# Side-chain changes in a minibinder against a DUF2190 family protein

A tryptophan on a β-strand was the landmark of the site examined on the target, a DUF2190 family protein from the TACK group. The site also held phenylalanines, aliphatic side chains and several charged residues. The binder was a 79-residue protein with four helices.

Target sequence: MPVVTVKHTFILNRVKGRNMLFIWADAEVADGENIYARDLGLKTIYDAEVHSNDANINASGTVIRPGSYDNYITVYGSDVSGTVAVAAGSFSAIVKAIGI

Starting binder sequence: MTKEEFEEKYDLEFWERAFTLDLKGYIKKVWDLIDDFLEENGITDPKQFTEEQQEELQKGFYKLMEEIAKEFLKQEEQQ

A model of the two together, with the target as the first chain:
């Protein structure tokens, strides 16, 4: 299970009584794990960027929106050589997301 | 148009469609706004945000949303 800590929530705009948000979070996460919109305080993730806080790890994320239900970011991590997935265990990541 | 009128006209369904279709790189424009702001203000850690900076970013984003709404409507009319 990823450990997600929202560090800051920015209100970008209001949309019919809702807030469009920019979320800046830290995460402890493993290669192939999912970070859900609810973990970020969002109902819908429009887009996200995942960066590594570990100099030895390259990280990325892909936003998955399965219709009207739980959307999430699948996190990927590999060593900086790009040839080996991060071994068992988690790494430290920064997650920046926009959504509502 | 007033801010209240804008919020009523461009509802959640409108923005979900605009950002899902992303016809003119709207998501990239949002990231560019955020990234340029962070760089210009030297912000590399969320603790560095001041209340004034948060308000400034919000104002900039609102202007961008007005521009995106106008462009998205224009693009839909031309299809």
């Amino acid at each position: 299970m990823p450990v997600v800590t929202v560090k800051h929530t920015f209100i970008l705009n209001r949309v019919k009584g809702r807030n469009m948000l920019f979320i800046w979070a830290d995460a402890e996460v493993a290669d192939g794990e999912n970070i859900y919109a609810r973990d970020l305080g969002l109902k819908t993730i429009y887009d996200a960027e995942v960066h590594s806080n570990d100099a030895n790890i390259n990280a990325s994320g892909t936003v998955i929106r399965p219709g009207s239900y739980d959307n999430y970011i699948t996190v990927y991590g590999s060593d900086v050589s790009g040839t080996v997935a991060v071994a068992a265990g988690s790494f430290s990541a920064i997650v920046k997301a926009i959504g509502i | 148009m007033t801010k209240e009128e804008f919020e009523e006209k461009y509802d959640l369904e409108f923005w979900e469609r605009a950002f899902t279709l992303d016809l003119k790189g709207y998501i990239k424009k949002v990231w560019d706004l955020i990234d340029d702001f962070l760089e210009e203000n030297g912000i590399t850690d969320p603790k560095q945000f001041t209340e004034e900076q948060q308000e400034e970013l919000q104002k900039g984003f609102y202007k961008l949303m007005e521009e995106i709404a106008k462009e998205f409507l224009k693009q839909e009319e031309q299809q």

In the starting model, the tryptophan, target Trp24, lay against binder Leu38, Ile43, Pro46 and Phe49. Binder helix 3 covered target Phe22, Asp47 and Ile98, while helices 2 and 4 both reached target Met20.

All structures were computed, and each outcome came from comparing predicted interfaces rather than from measurement. Every round altered the best design so far, called the template.

## Round 1: E7Q+L57D

Once E7Q+L57D was in the sequence, predicted affinity was far lower, and the pair was discarded. Binder Glu7 had rested against target Arg14, and binder Leu57 had grazed target Phe10. The variant could not be placed reliably, so its contacts were unknown. A carboxylate beside the phenylalanine ring may have been costly, but neither change was tested alone.

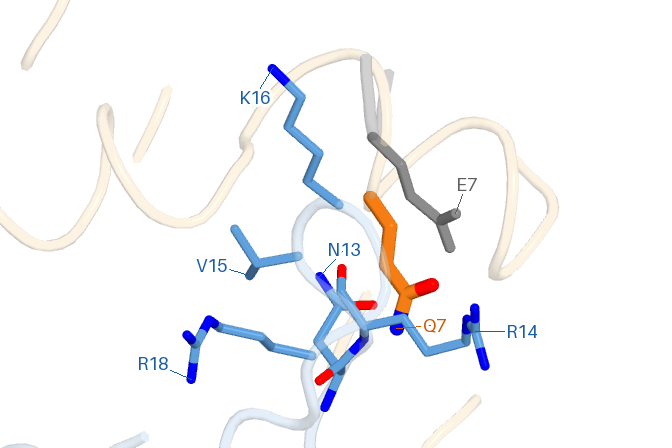
E7Q is overlaid on the earlier pose, with the old side chain gray, the new one orange, and target Asn13, Arg14, Val15, Lys16 and Arg18 blue. Throughout, dashed lines are the polar contacts of just the one model drawn; the discussion ignores those that don't recur across predictions.

## Round 2: E16A+F61Y

The effect of E16A+F61Y on predicted binding was detrimental, and the template stayed. Binder Ala16 lost the glutamate's faint contacts with target Thr44 and Tyr46. In helix 4, Tyr61 met target Leu12, Asn13 and Met20 as phenylalanine had. Binder Tyr62 gained a hydrogen bond to the target Arg14 backbone, but binder Met65 left target Met20. The added hydroxyl possibly disturbed this nonpolar patch, although E16A may have contributed.

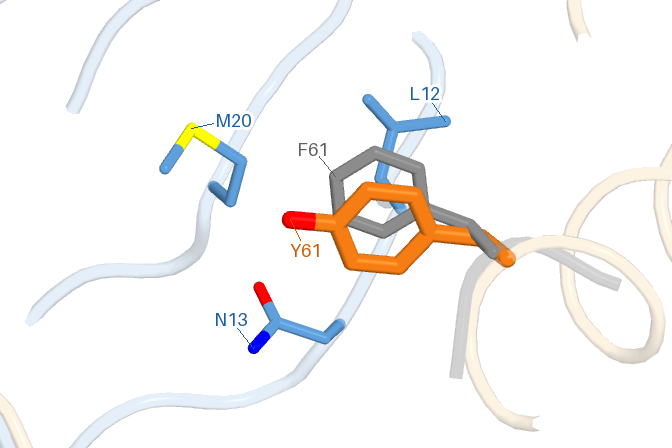
F61Y is shown with target Leu12, Asn13 and Met20.

## Round 3: L12A+E16D

Relative to the template, L12A+E16D was predicted to bind better, and it became the new template. Both changes shortened side chains in helix 2. Binder Leu12 had packed against target Arg18 and Ile100, whereas alanine only brushed these and Val15. Binder Asp16 kept a marginal contact with target Tyr46. These sparser contacts did not explain the gain.

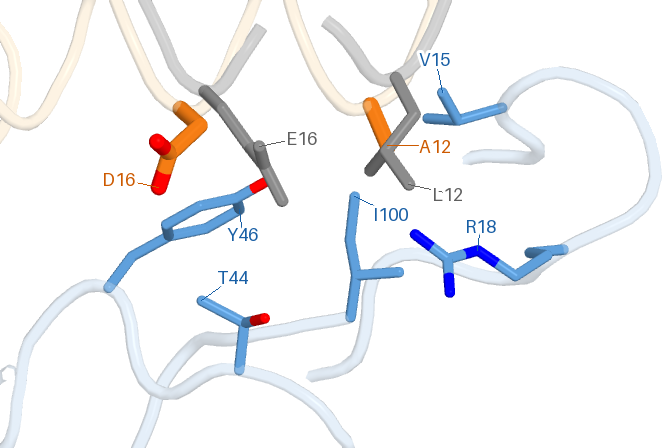
L12A+E16D is shown with target Val15, Arg18, Thr44, Tyr46 and Ile100.

## Round 4: W31Y

With W31Y in place, modelled affinity was lower, so tryptophan was retained. From helix 3, Trp31 had spanned target Phe22, Asp47 to Glu49 and Lys96 to Ile98, and had hydrogen-bonded to Asp47. Tyrosine bonded to the target Lys96 backbone instead and lay against only Asp47, Glu49 and Ile98. Its single ring apparently could not cover the surface that the indole had.

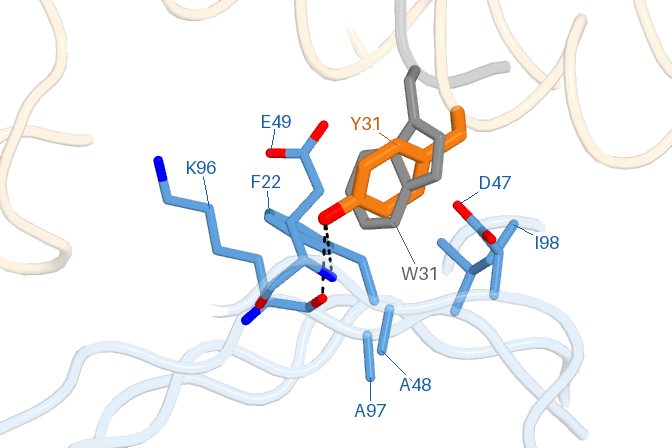
W31Y is shown among target Phe22, Asp47 to Glu49 and Lys96 to Ile98.

## Round 5: Q54W

The computed effect of Q54W was roughly neutral, and it was not adopted. In helix 4, tryptophan gave up the glutamine's hydrogen bond and packing with target His8, kept Phe10 and reached Ile11. Binder Asp45 gained a salt bridge to target Lys7, while binder Phe49 parted from target Trp24. These gains and losses may have cancelled.

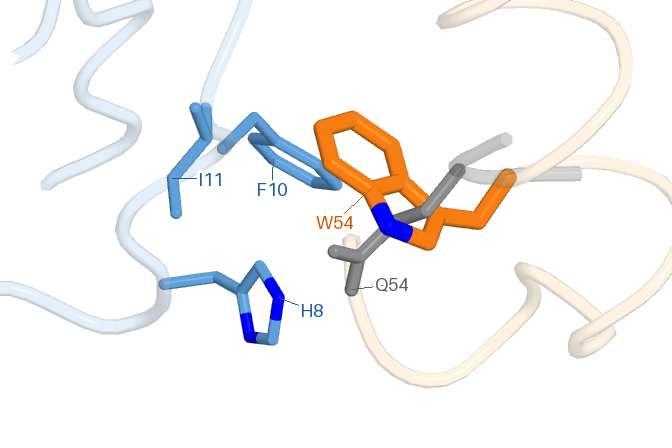
Q54W is shown beside target His8, Phe10 and Ile11.

## Round 6: E7N

Compared with the template, E7N was expected to bind better, and it was carried forward with L12A+E16D. In helix 1, Asn7 preserved the glutamate's packing against target Arg14 and its backbone-to-backbone hydrogen bond with target Lys16. It added hydrogen bonds to target Asn13 and the Arg14 backbone. The short amide, which can both donate and accept such bonds, seemed well matched to this stretch of strand.

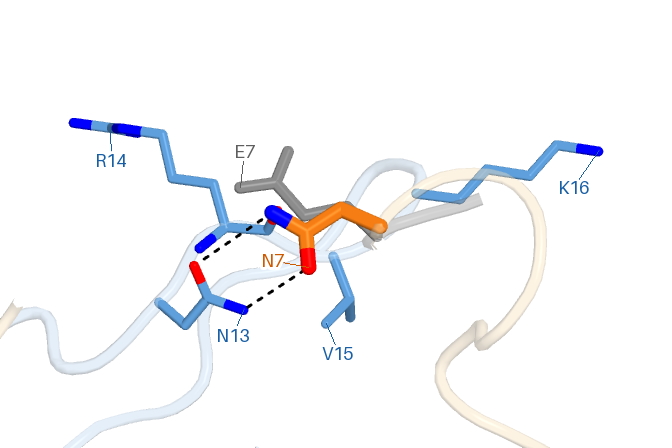
E7N is shown along target Asn13, Arg14, Val15 and Lys16.

## Round 7: N7F+T44V

Once N7F+T44V was introduced, predicted affinity fell steeply, and both changes were dropped. Binder Phe7 lay against target Asn13 and Val15 but made none of the asparagine's hydrogen bonds. Binder loop position 44 skimmed target Trp24 before and after. The lost bonds were the likelier cause, though a cost from valine could not be excluded.

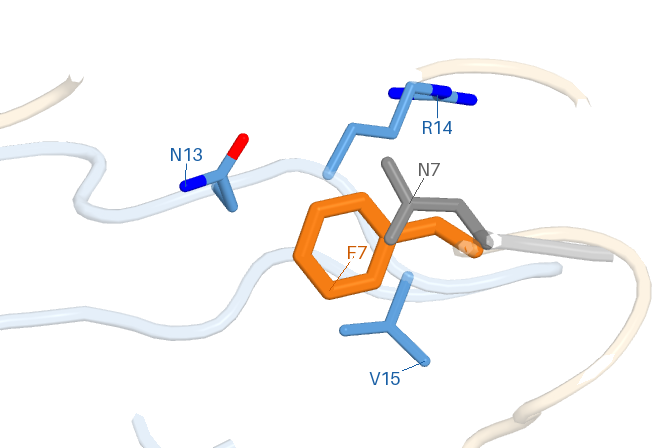
N7F is shown with target Asn13, Arg14 and Val15.

## Round 8: P46F+Q58F

The effect of P46F+Q58F on modelled binding was strongly detrimental, and the template stood. In the binder loop, Phe46 met target Lys7, His8 and Trp24 as proline had, but nearby Phe49 lost its hold on Trp24. In helix 4, Phe58 packed against target Ile11 and Leu12 without the glutamine's hydrogen bond to the Ile11 backbone. Either loss could have mattered.

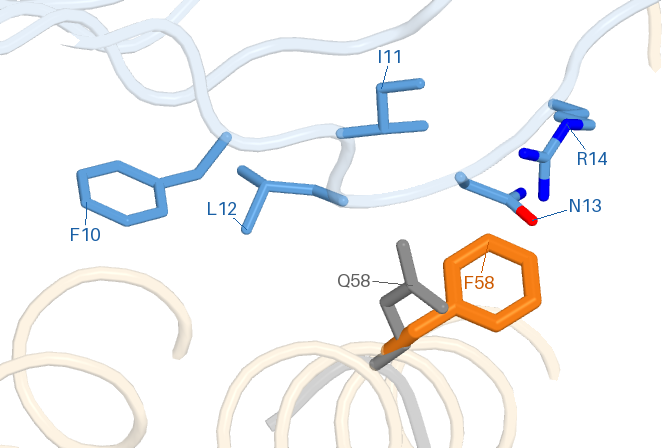
Q58F is shown along target Phe10 through Arg14.

## Round 9: M65K

Relative to the template, M65K was predicted to bind far worse and was rejected. Met65 in helix 4 had contacted target Asn13 and Met20, whereas lysine kept only Asn13. The binder shifted, making new contacts through its Phe19, Leu23 and Tyr26, while its Asn7 lost the hydrogen bonds to target Asn13 and Arg14. A charged side chain was probably a poor partner for the nonpolar Met20.

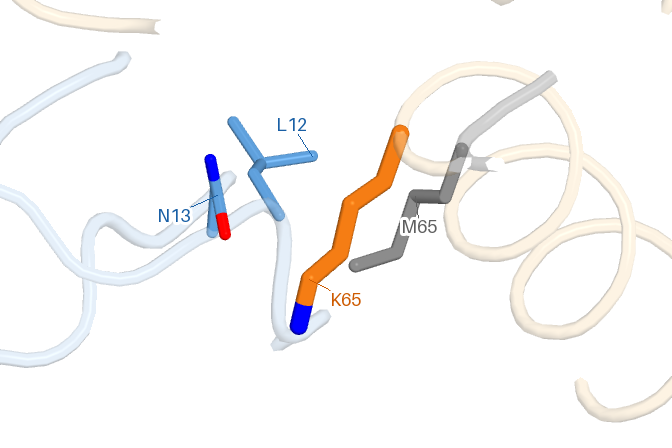
M65K is shown with target Leu12 and Asn13, with the old binder overlaid on the new pose.

## Round 10: E13D

With E13D in the sequence, computed affinity was essentially unchanged, and glutamate stayed. Neither residue at this helix 2 position contacted the target consistently, and the charge was conserved, which plausibly left the interface little to respond to.

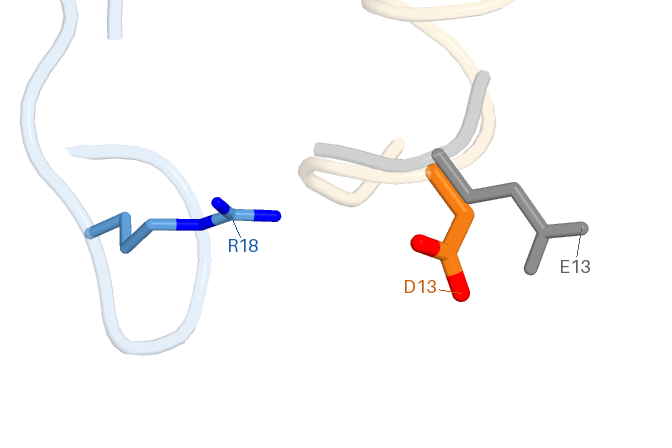
E13D is shown with target Arg18.

## Round 11: L23K

The predicted effect of L23K was about neutral, and it was not kept. This binder loop position had no lasting target contact with either side chain. A salt bridge between binder Asp16 and target Arg18, present in the template by this stage, disappeared, suggesting that it was dispensable.

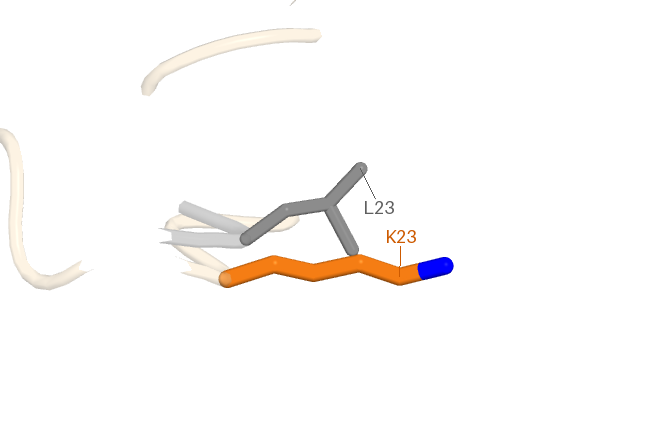
L23K is shown with no target residue near enough to be drawn.

## Round 12: D11E+I27K

Against the template, D11E+I27K was expected to bind much worse and was discarded. Binder loop residue 11 moved from target Lys16 to Val15 and Arg18. In helix 3, Lys27 lay against target Asp47 as isoleucine had, with no salt bridge seen. Binder Trp15 and Ile34 gained packing, but Asn7 lost its packing against target Arg14 and its backbone bond with Lys16, and the binder's Asp16 salt bridge also went. The longer residue 11 may have unsettled Asn7, although the two changes were not separated.

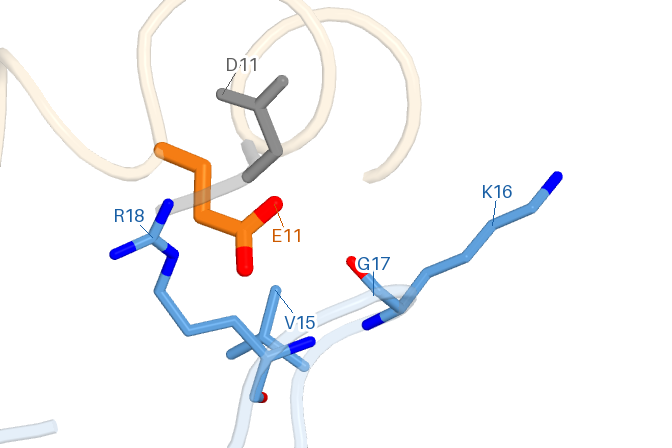
D11E is shown beside target Val15, Lys16, Gly17 and Arg18.

## Round 13: T44S

Once T44S was made, predicted affinity was lower, so threonine remained. Both residues at this binder loop position only grazed target Trp24, and elsewhere binder Gln58 lost contact with target Leu12. The local contacts offered no clear explanation.

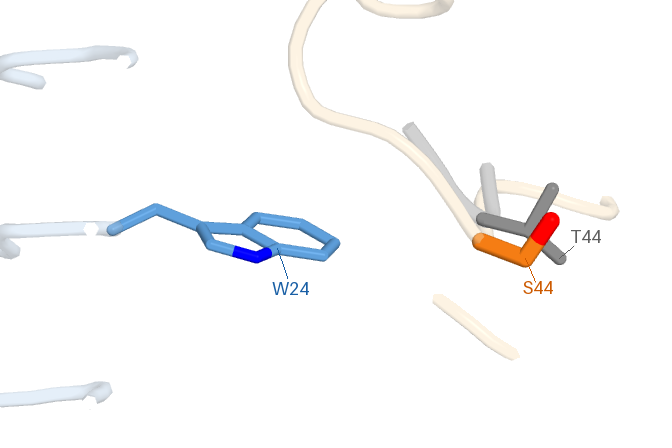
T44S is shown next to target Trp24.

## Round 14: I27T+M65K

The effect of I27T+M65K on computed binding was severely detrimental, and neither change was retained. Binder Thr27 still rested against target Asp47, while Lys65 again lacked the contact with target Met20. Binder Asn7 lost its bond to target Asn13 and its packing against Arg14. Binder Asp16 exchanged its salt bridge for a backbone hydrogen bond to target Tyr46. Given round 9, M65K alone could have accounted for the decline.

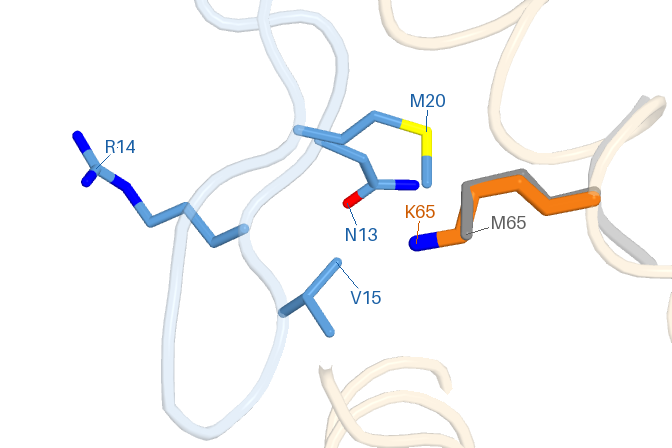
M65K is shown with target Asn13, Arg14, Val15 and Met20.

## Round 15: T20F

Relative to the template, T20F was predicted to bind about the same and was not adopted. From helix 2, phenylalanine packed against target Arg65, a loop residue that threonine had scarcely reached, while binder Asp16 lost its salt bridge. Aromatic rings can pair well with arginine, but this contact brought no evident net benefit.

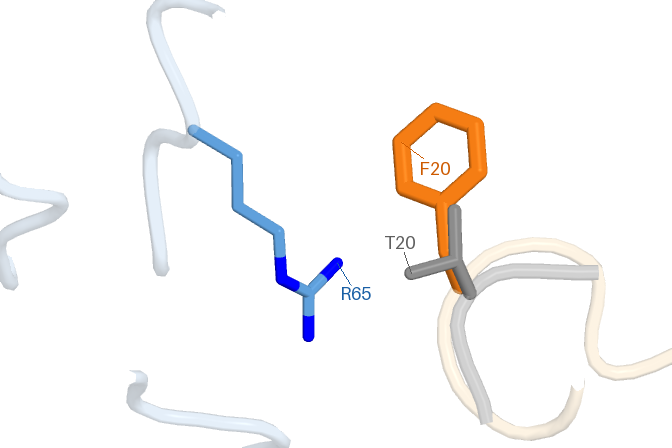
T20F is shown beside target Arg65.

## Round 16: F19E+F61L

With F19E+F61L in the sequence, modelled affinity was far lower, and the template was kept. In helix 2, Glu19 stayed against target Tyr46 and hydrogen-bonded to it, but lost Met20. Binder Leu61 kept target Leu12 and traded Asn13 and Met20 for Phe10. The binder shifted, gaining contacts through its Trp15, Val30 and Pro46 but losing the Asn7 hydrogen bonds. Removing both rings from target Met20 probably undermined the pose, though their separate shares were unknown.

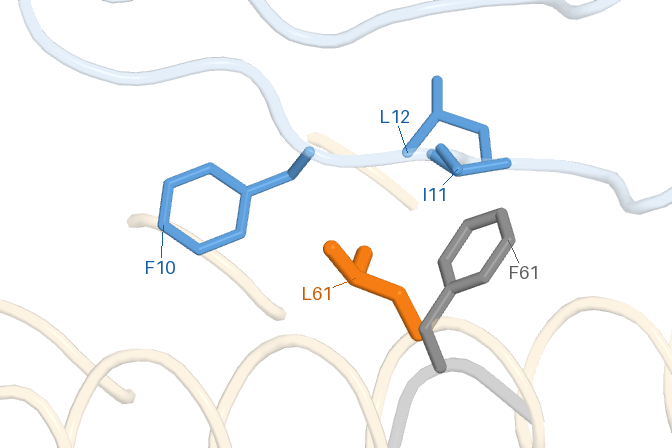
F61L is shown with target Phe10, Ile11 and Leu12, with the old binder overlaid on the new pose.

## Final design: E7N+L12A+E16D

The best design was the template established in round 6. It was predicted to bind far better than the starting binder, and its interface was modelled with confidence.

Final binder sequence: MTKEEFNEKYDAEFWDRAFTLDLKGYIKKVWDLIDDFLEENGITDPKQFTEEQQEELQKGFYKLMEEIAKEFLKQEEQQ

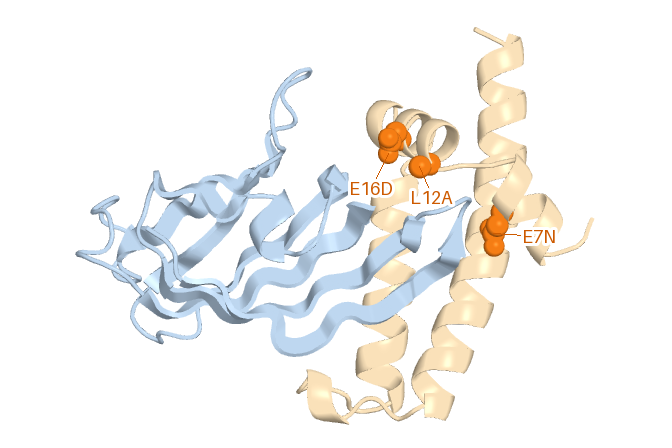
The final complex is shown with the target pale blue, the binder pale orange and the E7N+L12A+E16D side chains as orange spheres.

## What the target wanted from a binder

The predictions favored nonpolar coverage of the target's strands, supported by hydrogen bonds to their backbone. At binder position 31, tryptophan outperformed tyrosine across target Phe22, Asp47 and Ile98. Target Met20 was best served by binder Trp15, Phe19, Phe61 and Met65, of which only Met65 was tested alone. Binder Leu38, Pro46 and Phe49 covered target Trp24, with threonine preferred to serine at nearby position 44, and binder Leu57 lay over target Phe10 and Leu12.

Among polar residues, the clearest preference was for asparagine at binder position 7, bonded to target Asn13 and the Arg14 backbone. Binder Gln58 may have played a similar part at target Ile11. The shorter binder residues Ala12 and Asp16 were favored as a pair, while the changes tried at positions 13, 20, 23 and 54 made little difference.

The predictions argued most directly against lysine at binder position 65. Paired changes also cautioned, less conclusively, against charges at positions 19, 27 and 57, glutamate at 11, phenylalanine at 7, 46 and 58, and replacing Phe61. New contacts elsewhere did not rescue any variant that lost packing against target Met20 or hydrogen bonds from binder Asn7.